The binder in this walk-through covers one face of a bundle of helices, a surface made mostly of helix side chains and rich in acidic groups, with aromatic and greasy patches between them. The target is a four-helix bundle copper-binding protein from Bacillaceae, and the binder is a nanobody, a single antibody domain. The structures and the changes in binding described here were all computed; none was measured, so whether any of these designs really binds is unknown.

Target sequence: MAIERDKNIIELCISCKDMCADWLEEHNIKSPLQASNDCEKLMLECYDICSYTITALQRETPFAKEICQLCELICESCGNECTSSDSTQTQKCADLCYEVAESCRIRLF

Starting nanobody sequence: EVQLVESGGGLVQAGGSLRLSCVASGITLLKYANAWYRQPPGNERDWVATIFTTSTKYADSVKGRFTVSRDNAKNTLYLQMNSLEPEDTATYYCWDLKNRIWGQGTLVTVSS

Structure prediction before any mutation:
């Protein structure tokens, strides 16, 4: 079903999606209209792209390359925007977003 | 304007050590994630290690032998490579995650 290469991406995306969800709940962000700064907006984007990437790769999508390109970009952007926060929770989320982006980049080689 | 320049590669005997440097200009490495990748001859580019804000992660093949570090005052990323094996032969690249740029690479050859 899923190829061995994509199992690592799927596992990281699951972890990242869950951490983003926890972060969003902690910050009382339940809808896109509630996000007021770039880190909050990108955390929502990261949650969504990770959620989609999981199911898409599990289905062996013919668009895996394009999806991983977008996932890489969104997750790296989220990491970049959120990494300067004073919050340890936010820094950990940013680092996990970076890990997802790296796994996607490796797949695109 | 903006570039990463790797150095420190060369020919080394198995079991030896090298320290690679990646000097950034036009950008600041401070506070951001930075990574080392390598491309063995005739193969795809592989991930080696990443220094994040809160942690450092390594590929299984280099854990315990390689150490990544950063000197913010010199705007330089380092890769200390110990106990080198012929399988470590590759061109080593640094990658800046924020600006999404690669360096030009430095060749490491490990002879048996």

Residues are numbered sequentially along each chain, not by an antibody scheme. On the target, the acids E72, E76, D95, E99 and E102 dominate the covered face, with Y98 among them and R105, I106 and F109 towards one edge. In the starting model, the binder's first loop (CDR1) sat near target T83 and Y98, its second (CDR2) near D95, E99 and E102, and its third (CDR3) near E76, N80 and R105. Framework residues Y37, R45, W47 and W102 covered the edge around E102, R105, I106 and F109. Each variant below was built on the best design so far and compared with it.

## Variant 1: Y32R, T54N and L97I

Three loops changed at once. Binder Y32 lay against target T83, T54 hydrogen-bonded to D95 through both backbone and side chain, and L97 nestled against E76 and Y98.

When introduced into this binder, Y32R, T54N and L97I together were predicted to impair binding to the target, so the starting design remained the best. The model gave no reliable placement for the new side chains. One possible factor is the loss of Y32's aromatic ring, but the three changes cannot be separated.

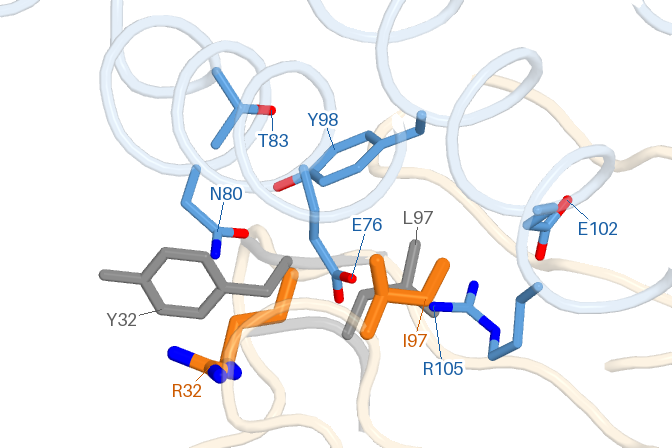
Y32R and L97I near target T83, E76 and Y98, laid onto the earlier design's pose, with old side chains gray, new ones orange and target residues blue. Dashes in these pictures mark polar contacts in a single prediction; the text follows the consensus of the predictions, so the two can differ.

## Variant 2: T54S

This change took up T54 alone, the CDR2 residue with two kinds of hydrogen bond to target D95. Serine keeps the hydroxyl and drops a methyl group.

In the T54S variant, recognition of the target was predicted to be poorer, and the change was not kept. The new contacts could not be read with confidence. Since serine can still hydrogen-bond, the contacts do not explain the result.

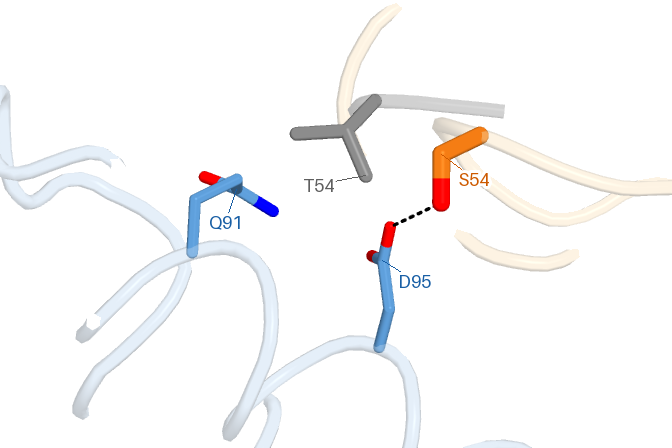
T54S beside target residues Q91 and D95.

## Variant 3: F52N, T54R, K57E and K98Q

F52 spread over target D95, Y98 and E99. T54 bonded to D95, K57 formed a salt bridge with E99, and K98 rested against N80.

The predicted grip of the F52N, T54R, K57E and K98Q variant on the target loosened, and the best design so far stood. No dependable pose emerged for the replacements. K57E would set an acid near the acidic E99, a likely source of repulsion, though its share of the loss is unknown.

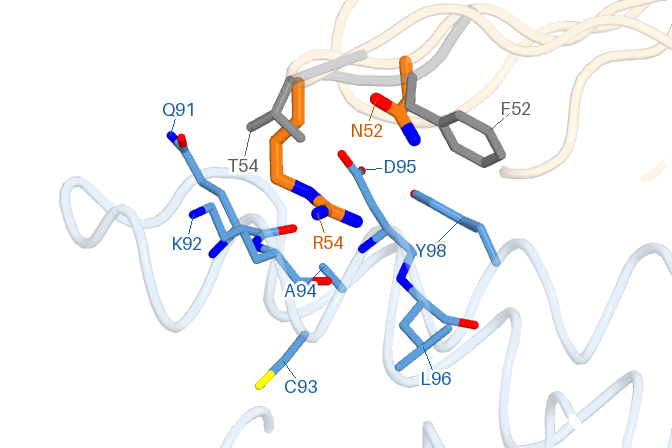
F52N and T54R near target D95, Y98 and Q91, laid onto the earlier design's pose.

## Variant 4: K31P, Y32D, D96E and K98R

K31 made only slight contact with target T83, which Y32 covered more fully. D96 had no lasting contact with the target, and K98 lay beside N80.

Once K31P, Y32D, D96E and K98R were introduced, the interaction between this binder and the target was predicted to weaken. The four were dropped. Their new contacts were too uncertain to describe. Y32D replaced an aromatic ring with a negative charge on an already acidic surface, which may have hurt.

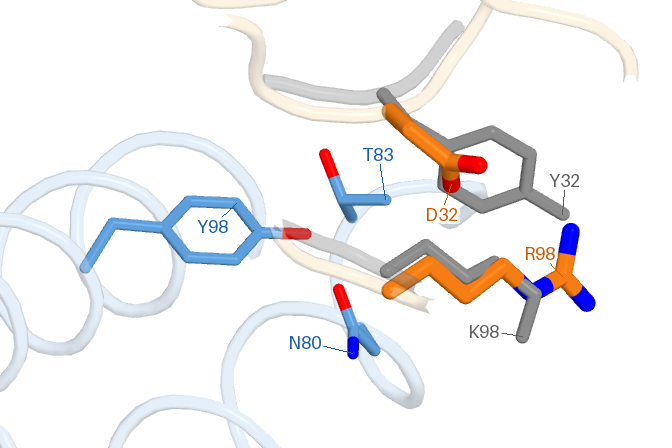
Y32D and K98R near target N80, T83 and Y98, laid onto the earlier design's pose.

## Variant 5: F52V, T53I, L97A and R100T

F52 covered target D95, Y98 and E99, while T53 hydrogen-bonded to T83. L97 touched E76 and Y98. R100 formed salt bridges with E72 and E76, although it also sat near the like-charged R105.

When introduced into this binder, F52V, T53I, L97A and R100T were predicted to impair binding to the target, so none was carried forward. The modelled interface was not trustworthy enough to list new contacts. R100T removed a positive charge facing two acids, a plausible cost, but the set does not show which change mattered.

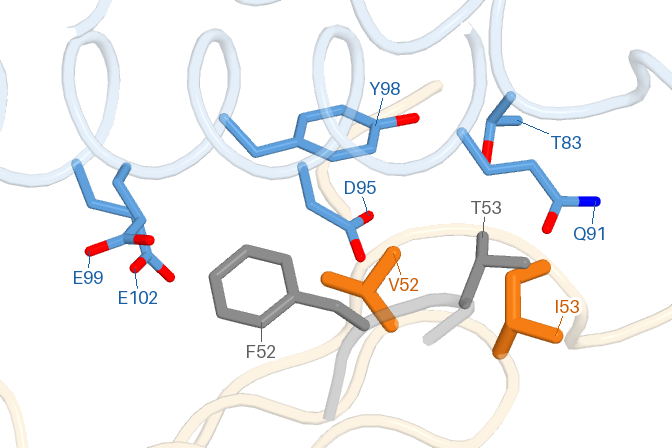
F52V and T53I near target T83, D95, Y98 and E99, laid onto the earlier design's pose.

## Variant 6: Y32Q, L97R and R100Y

Y32 again covered target T83, L97 lay against E76 and Y98, and R100 bridged E72 and E76.

In the Y32Q, L97R and R100Y variant, recognition of the target was predicted to be poorer, and the starting design was retained. Where the new side chains settled remained unclear. L97R brought in a positive charge as R100Y took one away, so total charge was unchanged; its placement may matter, but the variant cannot prove it.

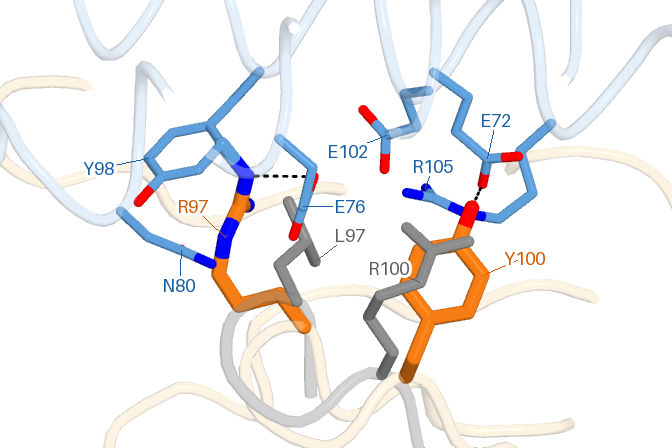
L97R and R100Y near target E72, E76, Y98 and R105.

## Variant 7: T53S

T53 hydrogen-bonded to target T83 from CDR2. As with T54S, this change trimmed a methyl and left a hydroxyl.

The predicted grip of the T53S variant on the target loosened, and T53 stayed. The model offered no firm new contacts. Serine could in principle still form a hydrogen bond, so the contacts leave the result unexplained.

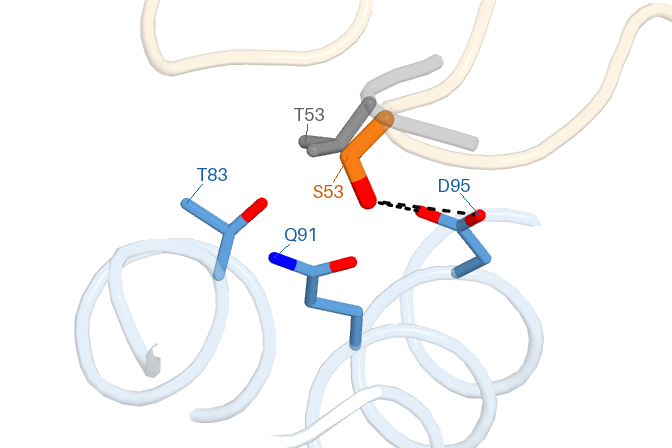
T53S near target T83, Q91 and D95.

## Variant 8: A33K, K98S and R100K

The small A33 sat against target Y98, K98 lay beside N80, and R100 bridged E72 and E76. R100K kept the positive charge, A33K added one, and K98S removed one.

Once A33K, K98S and R100K were introduced, the interaction between this binder and the target was predicted to weaken, so the best design so far did not change. The resulting contacts were not resolved reliably. A33K put a long side chain where a very small one had sat, so crowding is possible.

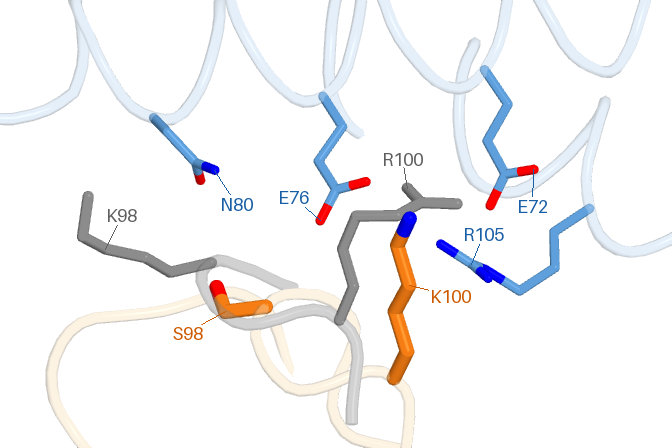
K98S and R100K near target E72, E76, N80 and R105.

## Variant 9: A33D, W95Q and L97Q

A33 touched target Y98, W95 covered R105, and L97 lay against E76 and Y98. All three replacements were more polar.

When introduced into this binder, A33D, W95Q and L97Q were predicted to impair binding to the target, and all three were discarded. Again, no new contact could be trusted. The combined loss of nonpolar surface is a reasonable suspect, with no single change to blame.

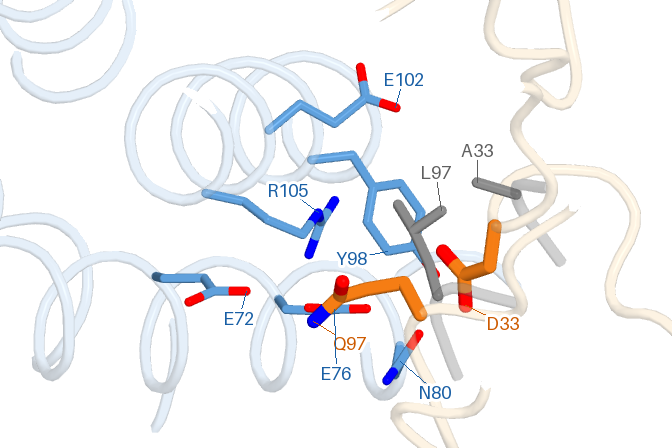
A33D and L97Q near target E76, Y98 and E102, laid onto the earlier design's pose.

## Variant 10: T50N

T50 both touched target E102 and hydrogen-bonded to it. Asparagine is also polar and uncharged, but larger.

In the T50N variant, recognition of the target was predicted to be poorer, so T50 was kept. The new residue's contacts were uncertain. Its extra size may have fitted badly beside E102.

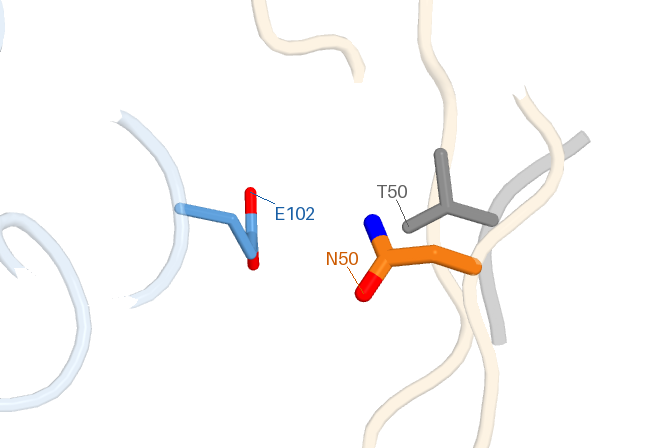
T50N beside target E102.

## Variant 11: D96E

D96 had no lasting contact with the target. The change kept its negative charge and lengthened the side chain.

The predicted grip of the D96E variant on the target loosened, and D96 was retained. No reliable contacts appeared for E96. With no contact to lose, the interface does not explain the result.

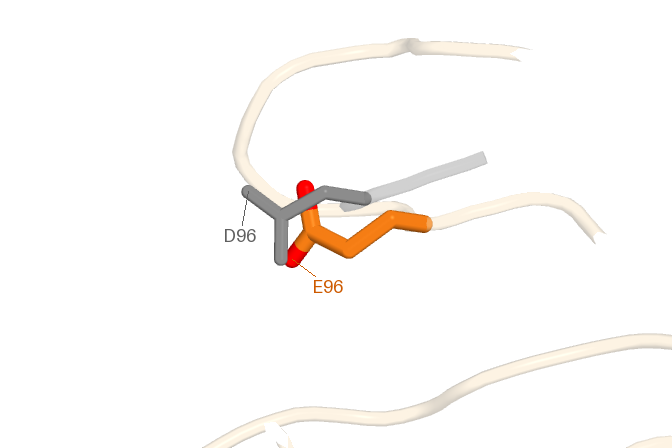
D96E in the binder, with no target residue close enough to be drawn.

## Variant 12: A35N

A35 just grazed target E102. Asparagine is larger and polar.

Once A35N was introduced, the interaction between this binder and the target was predicted to weaken, leaving the starting design as the best. The model did not place N35 convincingly. Added bulk at a tight spot is one possible reason.

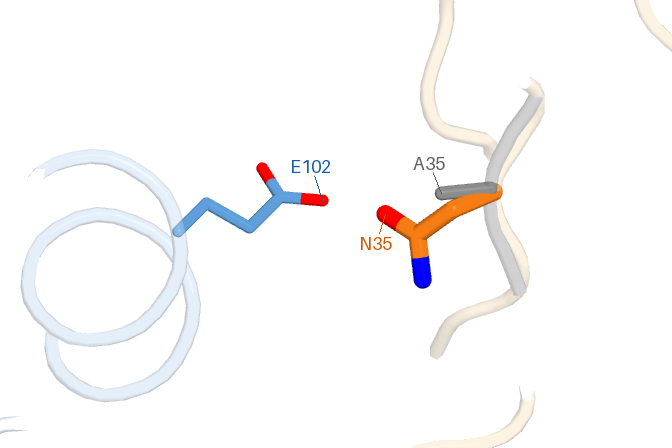
A35N near target E102, laid onto the earlier design's pose.

## Variant 13: Y32G, F52L, T53S and T56A

Y32 covered target T83, F52 covered D95, Y98 and E99, and T53 hydrogen-bonded to T83. T56 had no lasting target contact.

When introduced into this binder, Y32G, F52L, T53S and T56A together were predicted to improve binding to the target. All four were carried forward as the new best design so far. G32 only brushed T83 and Y98, while L52 kept all three of F52's contacts. S53 turned to D95, bonding through backbone and side chain, and Y37 gained a hydrogen bond to E102, although K57 lost its salt bridge with E99. The new bonds may have outweighed that loss, but no single change earns the credit; T53S alone had done worse in the starting design.

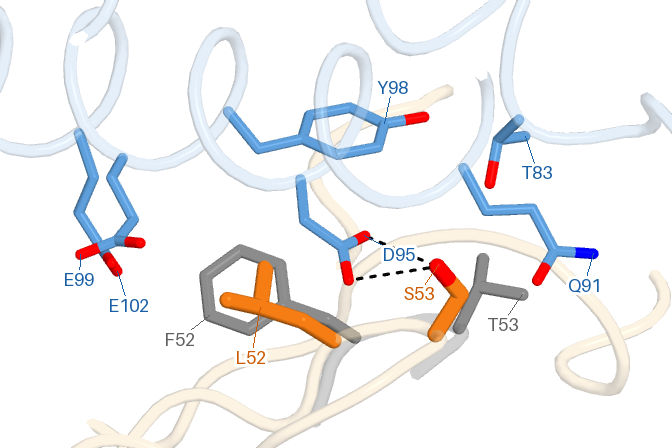
F52L and T53S near target T83, D95, Y98 and E99.

## Variant 14: A33V

In the new best design, A33 still sat against target Y98. Valine is also nonpolar, but bulkier.

In the A33V variant, recognition of the target was predicted to be far poorer, and A33 was kept. V33's contacts could not be established. Because greasy character was preserved, lack of room is the likelier problem.

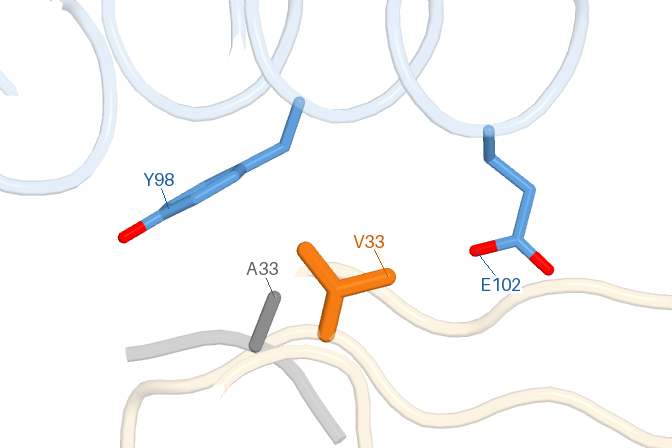
A33V near target Y98 and E102.

## Variant 15: G32K, L52F, S53V and R100S

G32 lightly touched target T83 and Y98, L52 covered D95, Y98 and E99, and S53 bonded to D95. R100 bridged E72 and E76. L52F restored the starting residue.

The predicted grip of the G32K, L52F, S53V and R100S variant on the target loosened greatly, so all four changes were rejected. No sound set of new contacts was available. S53V removed a hydroxyl and R100S a positive charge facing acids; either could have contributed.

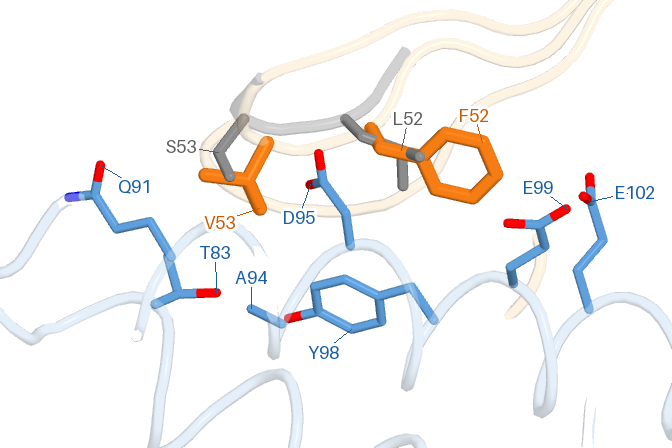
L52F and S53V near target T83, D95, Y98 and E99.

## Variant 16: L97A

By this stage L97 lay against target Y98 only. Alanine keeps the nonpolar character in a much smaller side chain.

Once L97A was introduced, the interaction between this binder and the target was predicted to strengthen greatly, and A97 joined the best design so far. A97 touched both E76 and Y98, and its backbone hydrogen-bonded to N80. Elsewhere, Y37 lost its bond to E102, S53 its side-chain bond to D95, and R100 its close packing with E76. The smaller side chain probably let the loop sit closer. L97A had also been in the unsuccessful fifth variant, so its benefit may depend on its neighbors.

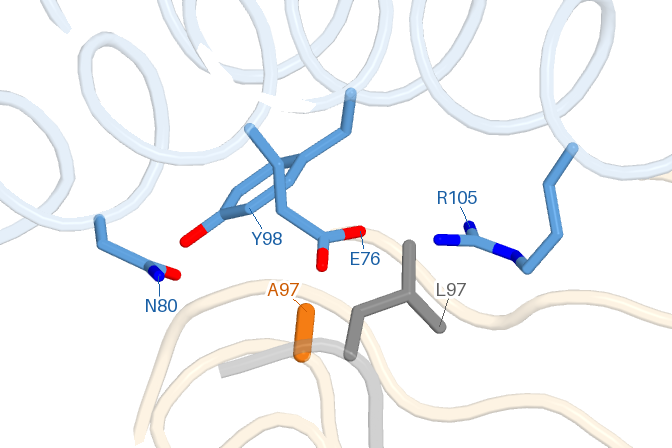
L97A near target E76, N80, Y98 and R105.

## Variant 17: L29N, T54Y and W95Y

L29 had no lasting target contact. T54 bonded to target D95 through backbone and side chain, and W95 lay against E76 and R105.

When introduced into this binder, L29N, T54Y and W95Y were predicted to improve binding to the target, and all three were carried forward. Y54 reached across T88, Q91 and K92, hydrogen-bonded to Q91, and kept its backbone bond to D95. Y95 still covered E76 and R105 and now hydrogen-bonded to both. N29 remained without contact, and R100 no longer sat close to R105. Tyrosine's mix of aromatic ring and hydroxyl plausibly suits these spots, but the gain belongs to the set.

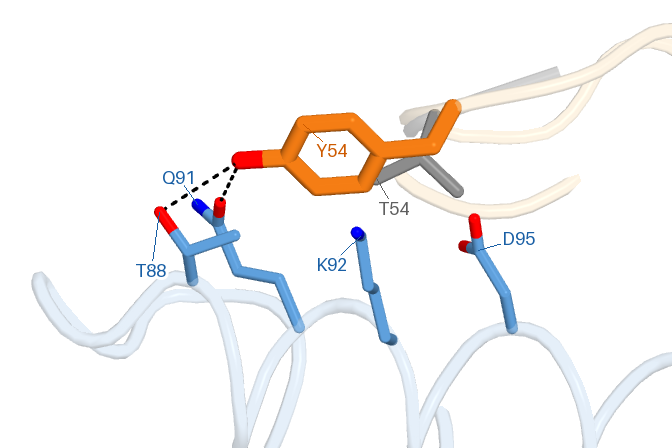
T54Y near target T88, Q91, K92 and D95.

## Variant 18: L52S

L52 covered target D95, Y98 and E99. Serine is smaller and polar.

In the L52S variant, recognition of the target was predicted to be poorer, so L52 stayed. S52 hydrogen-bonded to D95, and K57 regained its salt bridge with E99. Against that, S53 lost its backbone bond to D95, Y54 lost touch with T88 and K92, and R100 again sat near R105. The new polar contacts apparently did not repay the lost greasy surface.

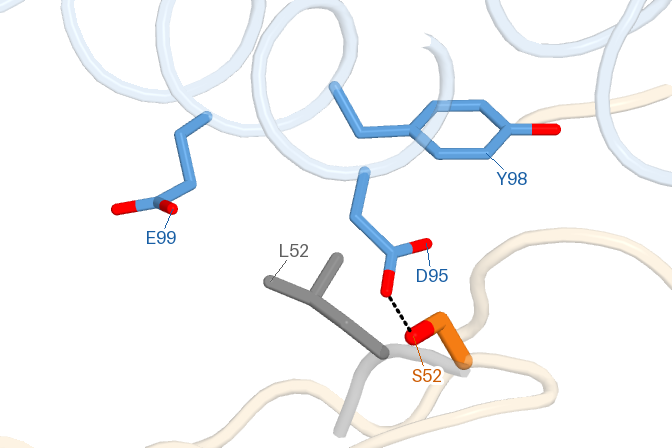
L52S near target D95, Y98 and E99.

The best design overall was therefore the one reached with L29N, T54Y and W95Y, which also carried Y32G, F52L, T53S, T56A and L97A. Its binding was predicted to be far better than that of the starting design.

Final nanobody sequence: EVQLVESGGGLVQAGGSLRLSCVASGITNLKGANAWYRQPPGNERDWVATILSYSAKYADSVKGRFTVSRDNAKNTLYLQMNSLEPEDTATYYCYDAKNRIWGQGTLVTVSS

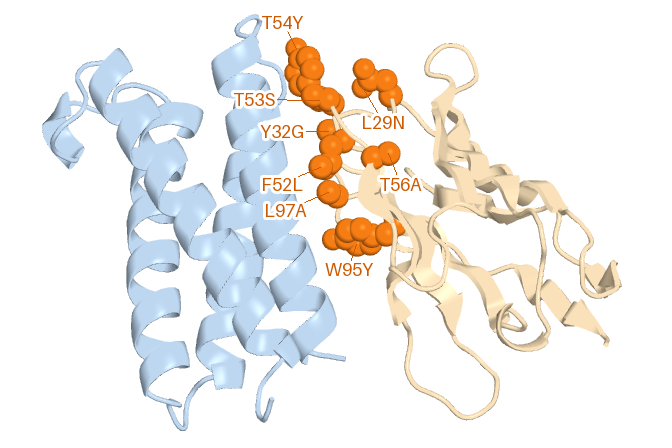
The whole final complex, with the target pale blue, the binder pale orange and the side chains that differ from the start shown as orange spheres.

## What this target wants from a binder

The predictions favor a small nonpolar residue at binder positions 33 and 97, both facing target Y98. A33V alone was strongly unfavorable, and L97A alone was strongly favorable once the earlier CDR changes were in place. Position 52 favors a sizeable greasy side chain over D95, Y98 and E99: leucine served well, and serine alone was worse.

At positions 54 and 95, tyrosine looks promising, reaching Q91 from one and E76 and R105 from the other, though the two were only tried together. Serine at 53 depends on context, since it was unfavorable alone in the starting design but part of a successful set later. T50, beside E102, is best left as it is.

The acidic face gives reason to keep R100, which bridges E76 in the final model. Every variant that replaced it did worse, though always alongside other changes. Y37, R45, W47 and W102 cover the edge around E102, R105, I106 and F109; they were never varied, so their contacts suggest keeping them but do not prove their worth.

What to avoid is bulk at 33, a small polar residue at 52 and, more tentatively, new acids facing the target's own. A35N and D96E also call for caution: each was unfavorable alone, although neither original residue made a substantial contact with the target.